# A nanobody against ribonuclease BN, change by change

We start with a 121-residue nanobody sitting across a helix and the neighbouring loops of ribonuclease BN from Metallosphaera tengchongensis. Our target sequence may be just one domain of that protein.

Here is the target: MLNFDNMIWNKLVVYLDLRMKGKKVSFLNLGSSLGISDKSNKLNAIVFTISENENIDLNKVIEVLSFAKTMRIEALMAIVDKYGDITYYNLEEISLHK

And here is the starting binder: QVQLQESGGGLVQAGGSLRLSCAASGRTFSIFIMGWFRQAPGKEREFVAAIVWDDGFTNYADSVKGRFTISRDNAKNTVYLQMNSLKPEDTAVYYCAAKTFSSLSSGYDYWGQGTQVTVSS

The two are predicted to dock like this:
């Protein structure tokens, strides 16, 4: 249950931060992710949320990147520290062909 | 495992409208994202629009934004492309595509056979 509580907290903290920055934000049915959209339900970005002390699950990152590429939108990672401060990163597609 | 069939193409004058339909059959419960693409003669296939099947979120190519609307009817396993304010540059074969939940690729897994749209000036 600790990871579930952290996931909910991370989503809420990032949701509020984005809303305060004037973004329209929705919860996506894709793990610990939020969507940034416009009034017409056009999706502009997917935001994967994670705690600073959490191990990154590469399968989840690949799912987010696959979704973003298929929808032709930006993918971001939001890292939340224990004080609720957020750092945003652009995600990049990782090639596993080697 | 998913079959896609487009319909609704045809000839229309510039400024007119058409509505394309794409009916999905087979393992439709596995559909995650549906999209529309188009290919004009001598050009590469280009993205037009996409919709997240369950959530209804969309995205559009810049060239069609404000003129085209993608939508879906989950009960009929059908996606639509409403095309308004058509221009001769919209002339192309339009393809429906589907991405399934099991796919880790960055693209679409299943494709329809296409429907011709011709916009005369």
């Amino acid at each position: 249950m600790l990871n579930f509580d952290n996931m909910i907290w991370n989503k809420l903290v990032v949701y509020l931060d984005l809303r305060m920055k004037g973004k329209k934000v929705s919860f996506l049915n894709l793990g610990s992710s939020l969507g940034i959209s416009d009034k017409s339900n056009k999706l502009n970005a997917i935001v994967f949320t994670i705690s600073e002390n959490e191990n990154i699950d590469l399968n989840k990152v690949i799912e987010v990147l696959s979704f973003a590429k298929t929808m032709r939108i930006e993918a971001l990672m939001a890292i939340v520290d224990k004080y609720g401060d957020i750092t945003y990163y652009n995600l990049e597609e990782i090639s596993l062909h080697k | 495992q998913v079959q896609l069939q487009e319909s609704g193409g045809g000839l229309v004058q510039a400024g007119g409208s058409l509505r394309l339909s794409c009916a999905a059959s087979g393992r439709t419960f596995s559909i995650f994202i549906m999209g529309w693409f188009r290919q004009a003669p001598g050009k590469e296939r280009e993205f037009v629009a996409a919709i997240v099947w369950d959530d209804g979120f969309t995205n559009y190519a810049d060239s069609v934004k404000g003129r085209f609307t993608i939508s879906r009817d989950n009960a009929k396993n059908t996606v639509y492309l409403q095309m308004n304010s058509l221009k001769p540059e919209d002339t192309a074969v339009y393809y429906c595509a589907a991405k399934t939940f099991s796919s880790l690729s960055s693209g679409y897994d299943y494709w329809g056979q296409g429907t011709q749209v011709t916009v005369s000036s």

Numbering runs sequentially along each chain, with no antibody scheme. Every structure and binding change here is a model's prediction, not an observation.

The binder's CDR3 lies along the target helix at S66, K69 and T70, while CDR1 and part of CDR2 cover the helix's hydrophobic F67 and M71. CDR2 also reaches the target loops at N41 to L43 and at R72. We compare each candidate with the parent sequence, meaning the best design so far.

## S106G+Y108D

In the binder's CDR3, S106 rests against target K69 and makes a backbone hydrogen bond to T70. Binder Y108 lies on that threonine and hydrogen-bonds to its backbone. One would expect the S106G+Y108D variant to bind far more weakly than the parent sequence.

The model cannot place it reliably. Glycine may loosen the loop, and aspartate lacks tyrosine's reach and ring, but we cannot separate their effects.

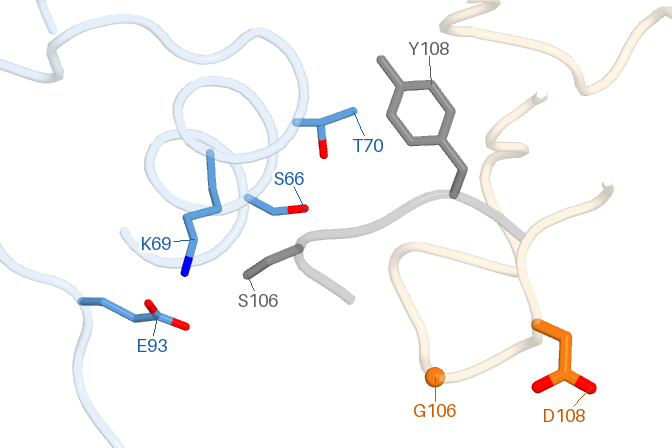
S106G+Y108D laid onto the parent's pose near target S66, K69, T70 and E93, with old side chains gray, new ones orange and target residues blue. Only one of the repeated predictions is pictured each time, with dashes for its possible hydrogen bonds; the text follows the consensus of the predictions, so the two can differ.

## F57R

Binder F57, in CDR2, nestles among target S26, L28, S37, N41 and L43. So, F57R versus the parent sequence: the variant is predicted to bind much more weakly.

No dependable pose emerges. An uncharged patch lined with leucines probably suits a phenyl ring better than a flexible, charged arginine.

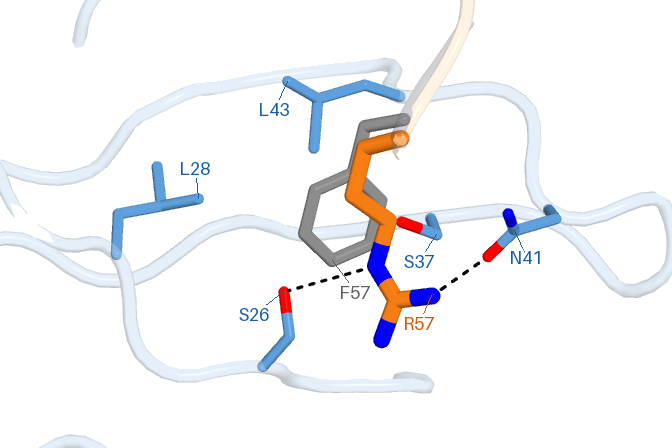
F57R with target S26, L28, S37, N41 and L43.

## I51V+N59Y

Both positions are in the binder's CDR2. I51 only grazes target M71, while N59 hydrogen-bonds to target K42 and the backbone of M71 and R72, and touches I73. Predicted affinity after I51V+N59Y is sharply reduced.

The pose becomes uncertain. Tyrosine is unlikely to fit where the small amide makes its bonds, though the valine may contribute too.

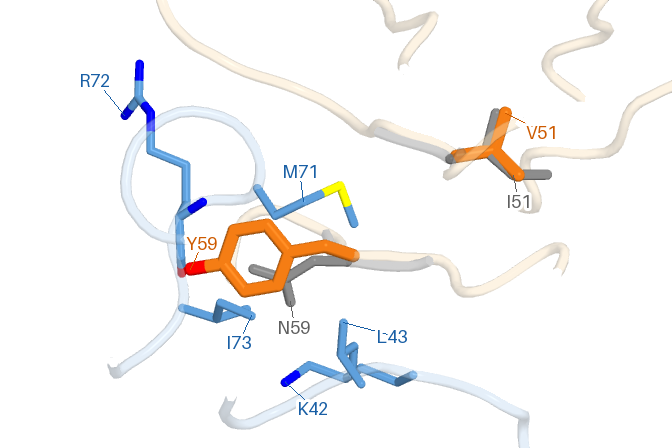
I51V+N59Y on the parent's pose, near target K42, L43, M71, R72 and I73.

## I33V+N59H

Binder I33, in CDR1, contacts target F67, T70 and M71, and changes here alongside the hydrogen-bonding N59. Relative to the parent sequence, I33V+N59H is expected to bind far worse.

We get no trustworthy complex. Valine removes a little hydrophobic surface and histidine repositions the hydrogen-bonding atoms, so either could be responsible.

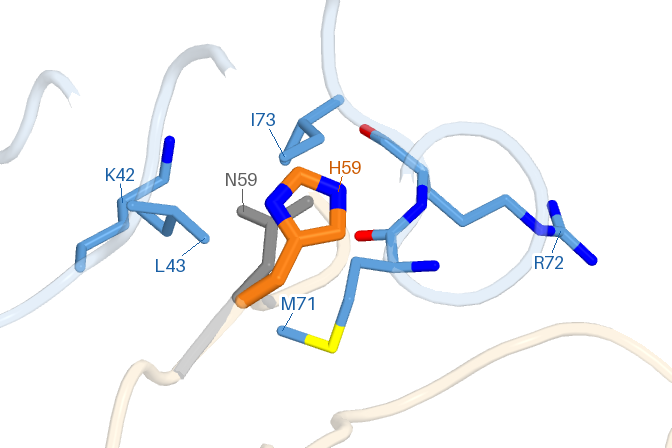
N59H on the parent's pose, near target K42, L43, M71, R72 and I73.

## F57E

Consider F57E, which puts an acid in place of the binder ring lying against target L28 and L43. Its computed affinity is greatly lowered.

The model finds no convincing placement. Since both charges fare badly here, the likely problem is trading a broad nonpolar surface for a group that prefers water.

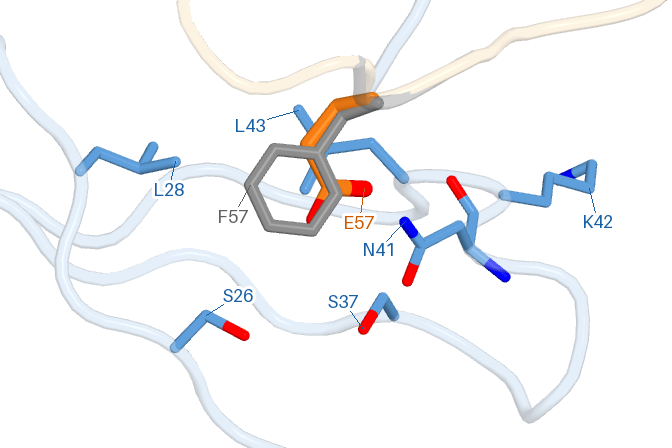
F57E on the parent's pose, among target S26, L28, S37, N41, K42 and L43.

## N59G

This change strips away the binder side chain that bonds to target K42 and the M71 and R72 backbone. One would expect N59G to bind much less tightly than the parent sequence.

Its pose is unresolved. With nothing else changed, we can see that position 59 matters by itself, presumably because the amide anchors CDR2 at the end of the helix.

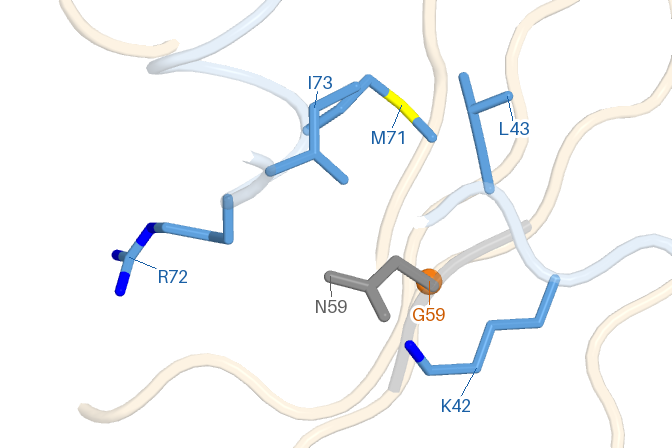
N59G on the parent's pose, beside target K42, L43, M71, R72 and I73.

## S105R

Binder S105, in CDR3, hydrogen-bonds through its backbone to target S66. So, S105R versus the parent sequence: they are predicted to bind about the same.

Arginine keeps that bond and adds no contact. Elsewhere, binder N59 loses touch with target I73, and binder S106 loses its bond to T70. A backbone contact plausibly leaves the side chain free to vary. We keep the parent sequence.

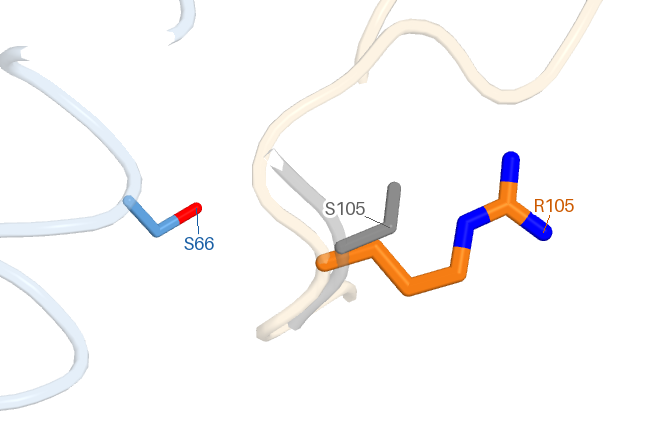
S105R beside target S66.

## I33A

Now we shorten the binder isoleucine that meets target F67, T70 and M71, with no accompanying change. Predicted affinity after I33A is severely reduced.

The binder has no well-defined position. Alanine probably leaves a gap against the hydrophobic face of the helix.

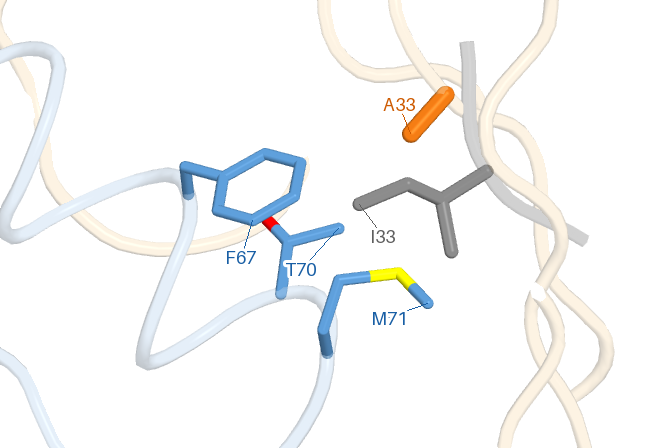
I33A with target F67, T70 and M71.

## K99R

Binder K99, in CDR3, hydrogen-bonds to target S66 and leans on T70. Relative to the parent sequence, K99R is predicted to bind much worse.

The model cannot settle on a complex. The charge is preserved, so shape is the likelier issue: arginine's wide, flat tip may not fit where lysine's amine does.

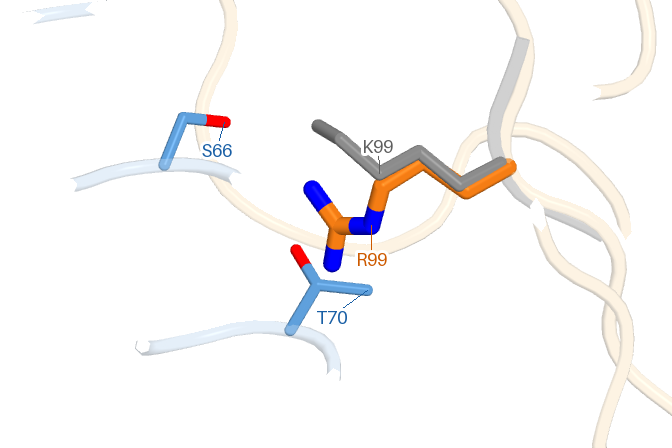
K99R on the parent's pose, next to target S66 and T70.

## F32R

Consider F32R, in the binder's CDR1, where the phenylalanine touches target L30 and F67. Modelled affinity is lowered substantially.

There is no reliable pose to inspect. Both target partners are hydrophobic and would offer little to compensate a charged group.

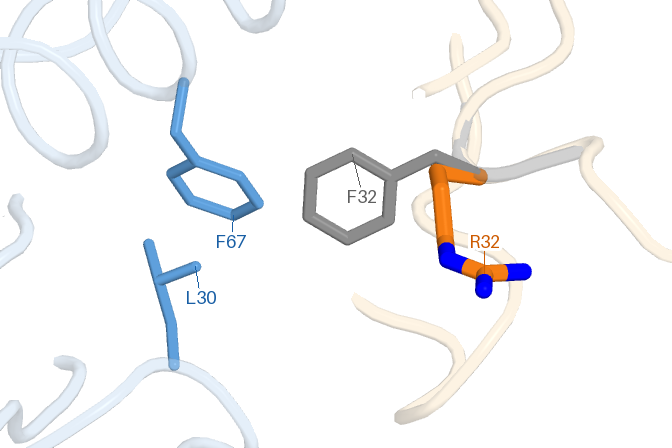
F32R on the parent's pose, next to target L30 and F67.

## A50F

Binder A50, in CDR2, sits against target M71. One would expect A50F to bind far more weakly than the parent sequence.

Its placement is doubtful. If a methyl group already reaches the methionine, there is probably no room for a ring, however hydrophobic.

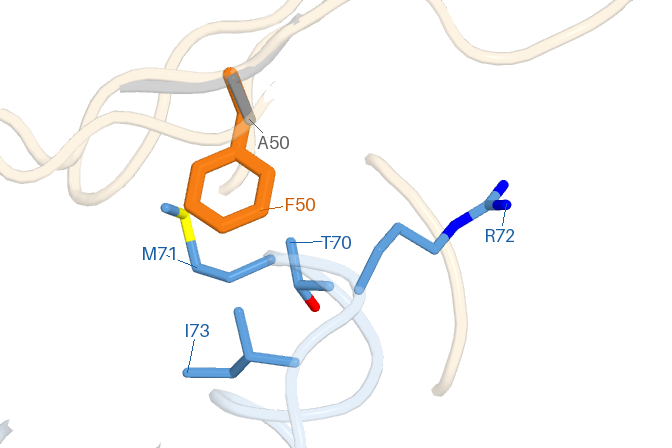
A50F on the parent's pose, near target T70, M71, R72 and I73.

## T58I+G107L

Binder T58, in CDR2, forms backbone-to-backbone hydrogen bonds with target N41 and L43. Binder G107, in CDR3, just brushes target T70. So, T58I+G107L versus the parent sequence: the variant is predicted to be much weaker.

No credible arrangement appears. Isoleucine could in principle make the same backbone bonds, so the contacts alone don't explain this. Either change might distort its loop.

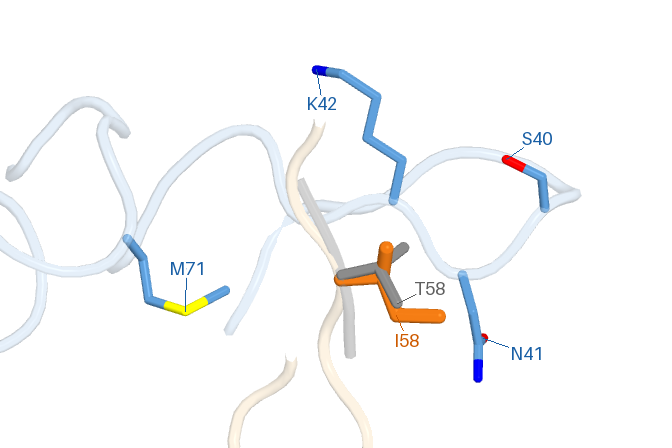
T58I on the parent's pose, near target S40, N41, K42 and M71.

## N59S+G107P

We return to binder N59, bonded to target K42, M71 and R72, and binder G107, at the edge of target T70. Computed affinity after N59S+G107P is strongly reduced.

The binding mode is unclear. Serine may be too short to replace the amide, and proline restricts a backbone that glycine leaves flexible. We cannot assign the loss to either alone.

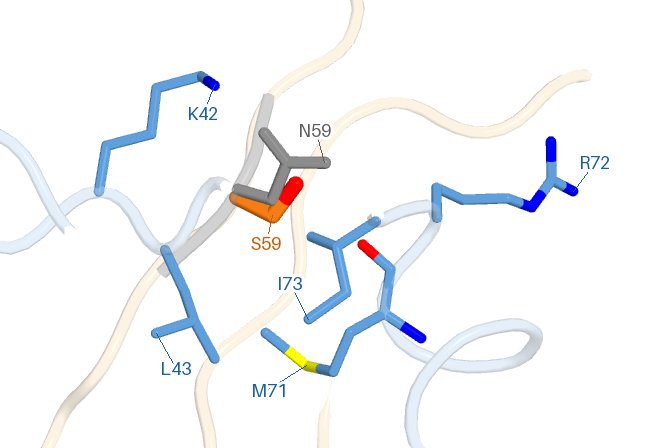
N59S on the parent's pose, near target K42, L43, M71, R72 and I73.

## S106D

Here we put an acid at the binder serine that touches target K69 and bonds through its backbone to T70. Relative to the parent sequence, S106D is predicted to bind better.

Aspartate keeps both interactions and adds a backbone-to-backbone hydrogen bond with target T70, while binder N59 loses contact with I73. The loop may sit more snugly, and a negative charge near target K69 may help, although no salt bridge appears. This candidate becomes the parent sequence.

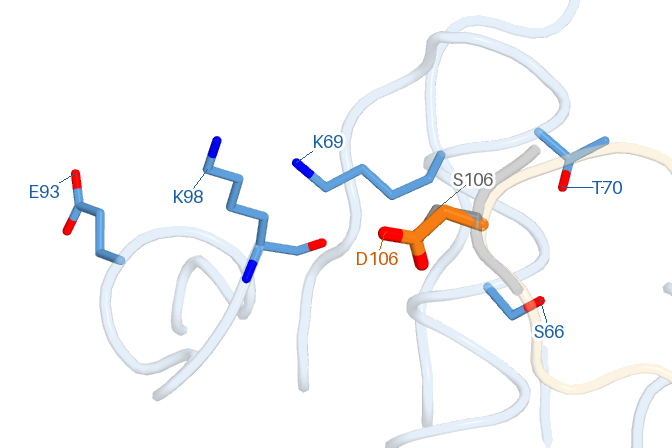
S106D with target S66, K69, T70, E93 and K98.

## L104G+D106S

Consider L104G+D106S. In CDR3, binder L104 lies against target I62 and E63, and D106, at target K69 and T70, reverts to serine. Predicted affinity is lowered by a wide margin.

Glycine makes no lasting contact, and the serine now touches target S66 instead. Binder G107 gains a backbone bond to target T70, and framework K65 meets target K42, but these do not compensate. Losing the leucine's grip on the helix plausibly adds to the cost of giving up aspartate. We retain D106 and L104.

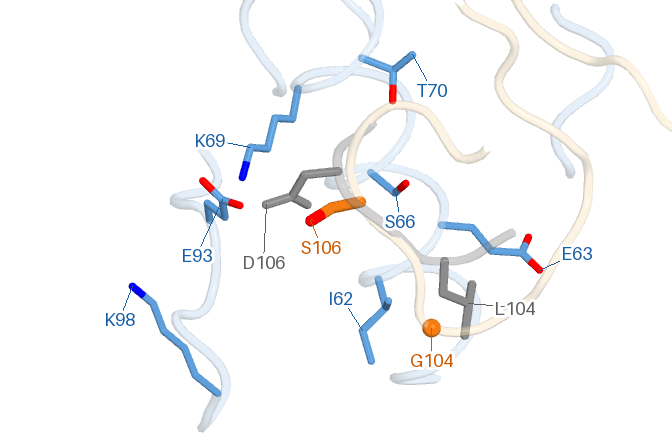
L104G+D106S with target I62, E63, S66, K69, T70, E93 and K98.

## F32K+F57V

This candidate replaces binder F32, on target L30 and F67, and binder F57, in the patch around target L28 and L43. One would expect F32K+F57V to bind more weakly than the parent sequence.

Lysine finds no stable partner, and valine reaches only target L43. CDR3 also rearranges its contacts: binder F101 meets target S66 and F67, and D106 forms a salt bridge with K69. Meanwhile, binder K99 loses its bond to target S66, L104 leaves E63, and D106 loses its backbone-to-backbone bond. The lost hydrophobic coverage probably outweighs the gains, though we cannot divide the cost between the changes.

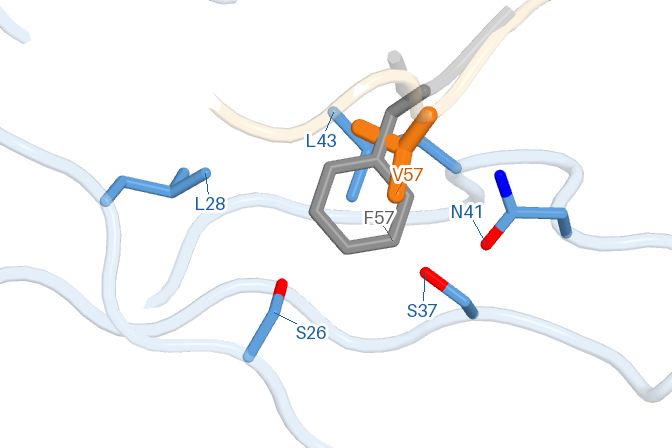
F57V with target S26, L28, S37, N41 and L43.

## F32L+D54E

Binder F32 contacts target L30 and F67, while binder D54, in CDR2, scarcely reaches target N29. So, F32L+D54E versus the parent sequence: the variant is predicted to bind tighter.

Leucine keeps only the F67 contact, glutamate has no persistent partner, and binder D106 loses its backbone-to-backbone bond with target T70. These contacts don't explain the gain, and neither change can claim it alone. Leucine does preserve the nonpolar character that arginine and lysine lack. Both changes join S106D in the parent sequence.

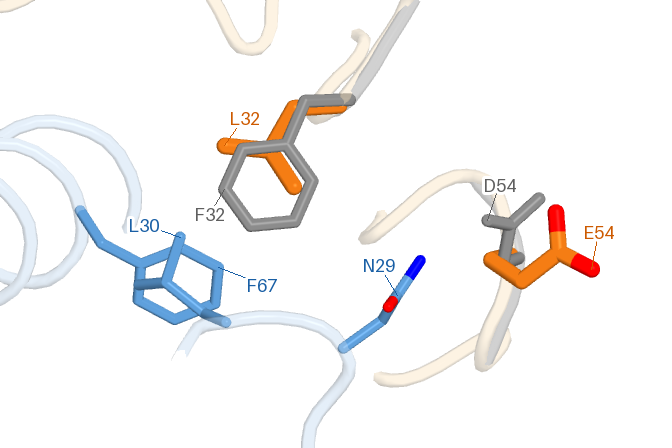
F32L+D54E with target N29, L30 and F67.

## Y108L

Binder Y108 covers target T70 and hydrogen-bonds to its backbone. Predicted affinity after Y108L is greatly reduced.

The model gives no secure pose, and we keep tyrosine. Leucine, like the earlier aspartate, probably cannot supply both a flat surface and a far-reaching hydrogen bond donor.

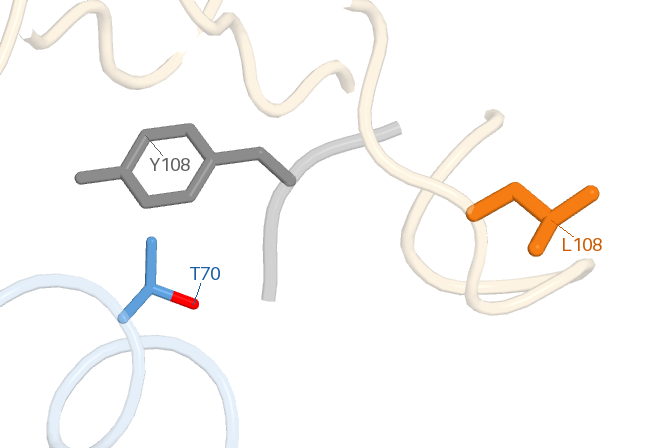
Y108L on the parent's pose, beside target T70.

## The resulting design

The best design carries F32L+D54E+S106D. It is predicted to bind far better than the start, with a confidently modelled interface.

Its sequence is: QVQLQESGGGLVQAGGSLRLSCAASGRTFSILIMGWFRQAPGKEREFVAAIVWEDGFTNYADSVKGRFTISRDNAKNTVYLQMNSLKPEDTAVYYCAAKTFSSLSDGYDYWGQGTQVTVSS

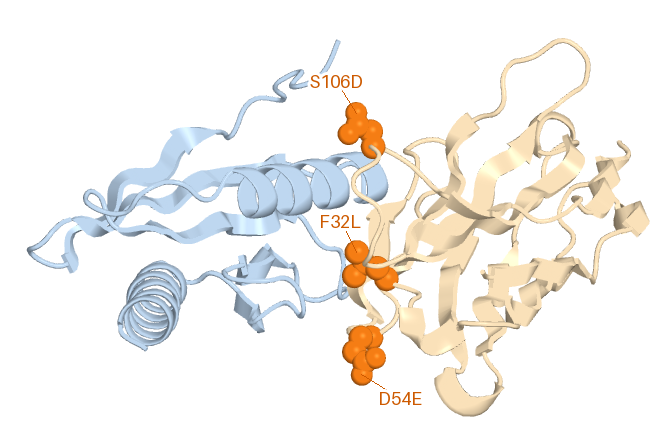
The final complex, with the target pale blue, the binder pale orange and side chains that differ from the start as orange spheres.

## What this target wants

Against target F67 and M71, the predictions favor nonpolar side chains of the appropriate size: leucine at binder position 32, isoleucine at 33 and a small alanine at 50. In the patch around target L28 and L43, they favor phenylalanine at binder 57. Binder T58 pairs with the target backbone nearby, and N59 supplies an amide for the backbone of M71 and R72.

Along the target helix, they favor binder K99 at S66, D106 beside K69 and Y108 over T70, and probably L104 against I62. Binder 105, which bonds through its backbone, tolerates arginine. E54 is carried along without a clear role of its own.

The predictions argue against charge at binder 32 or 57, shrinking 33, enlarging 50, and replacing N59, K99 or Y108, even with something as similar as arginine for lysine.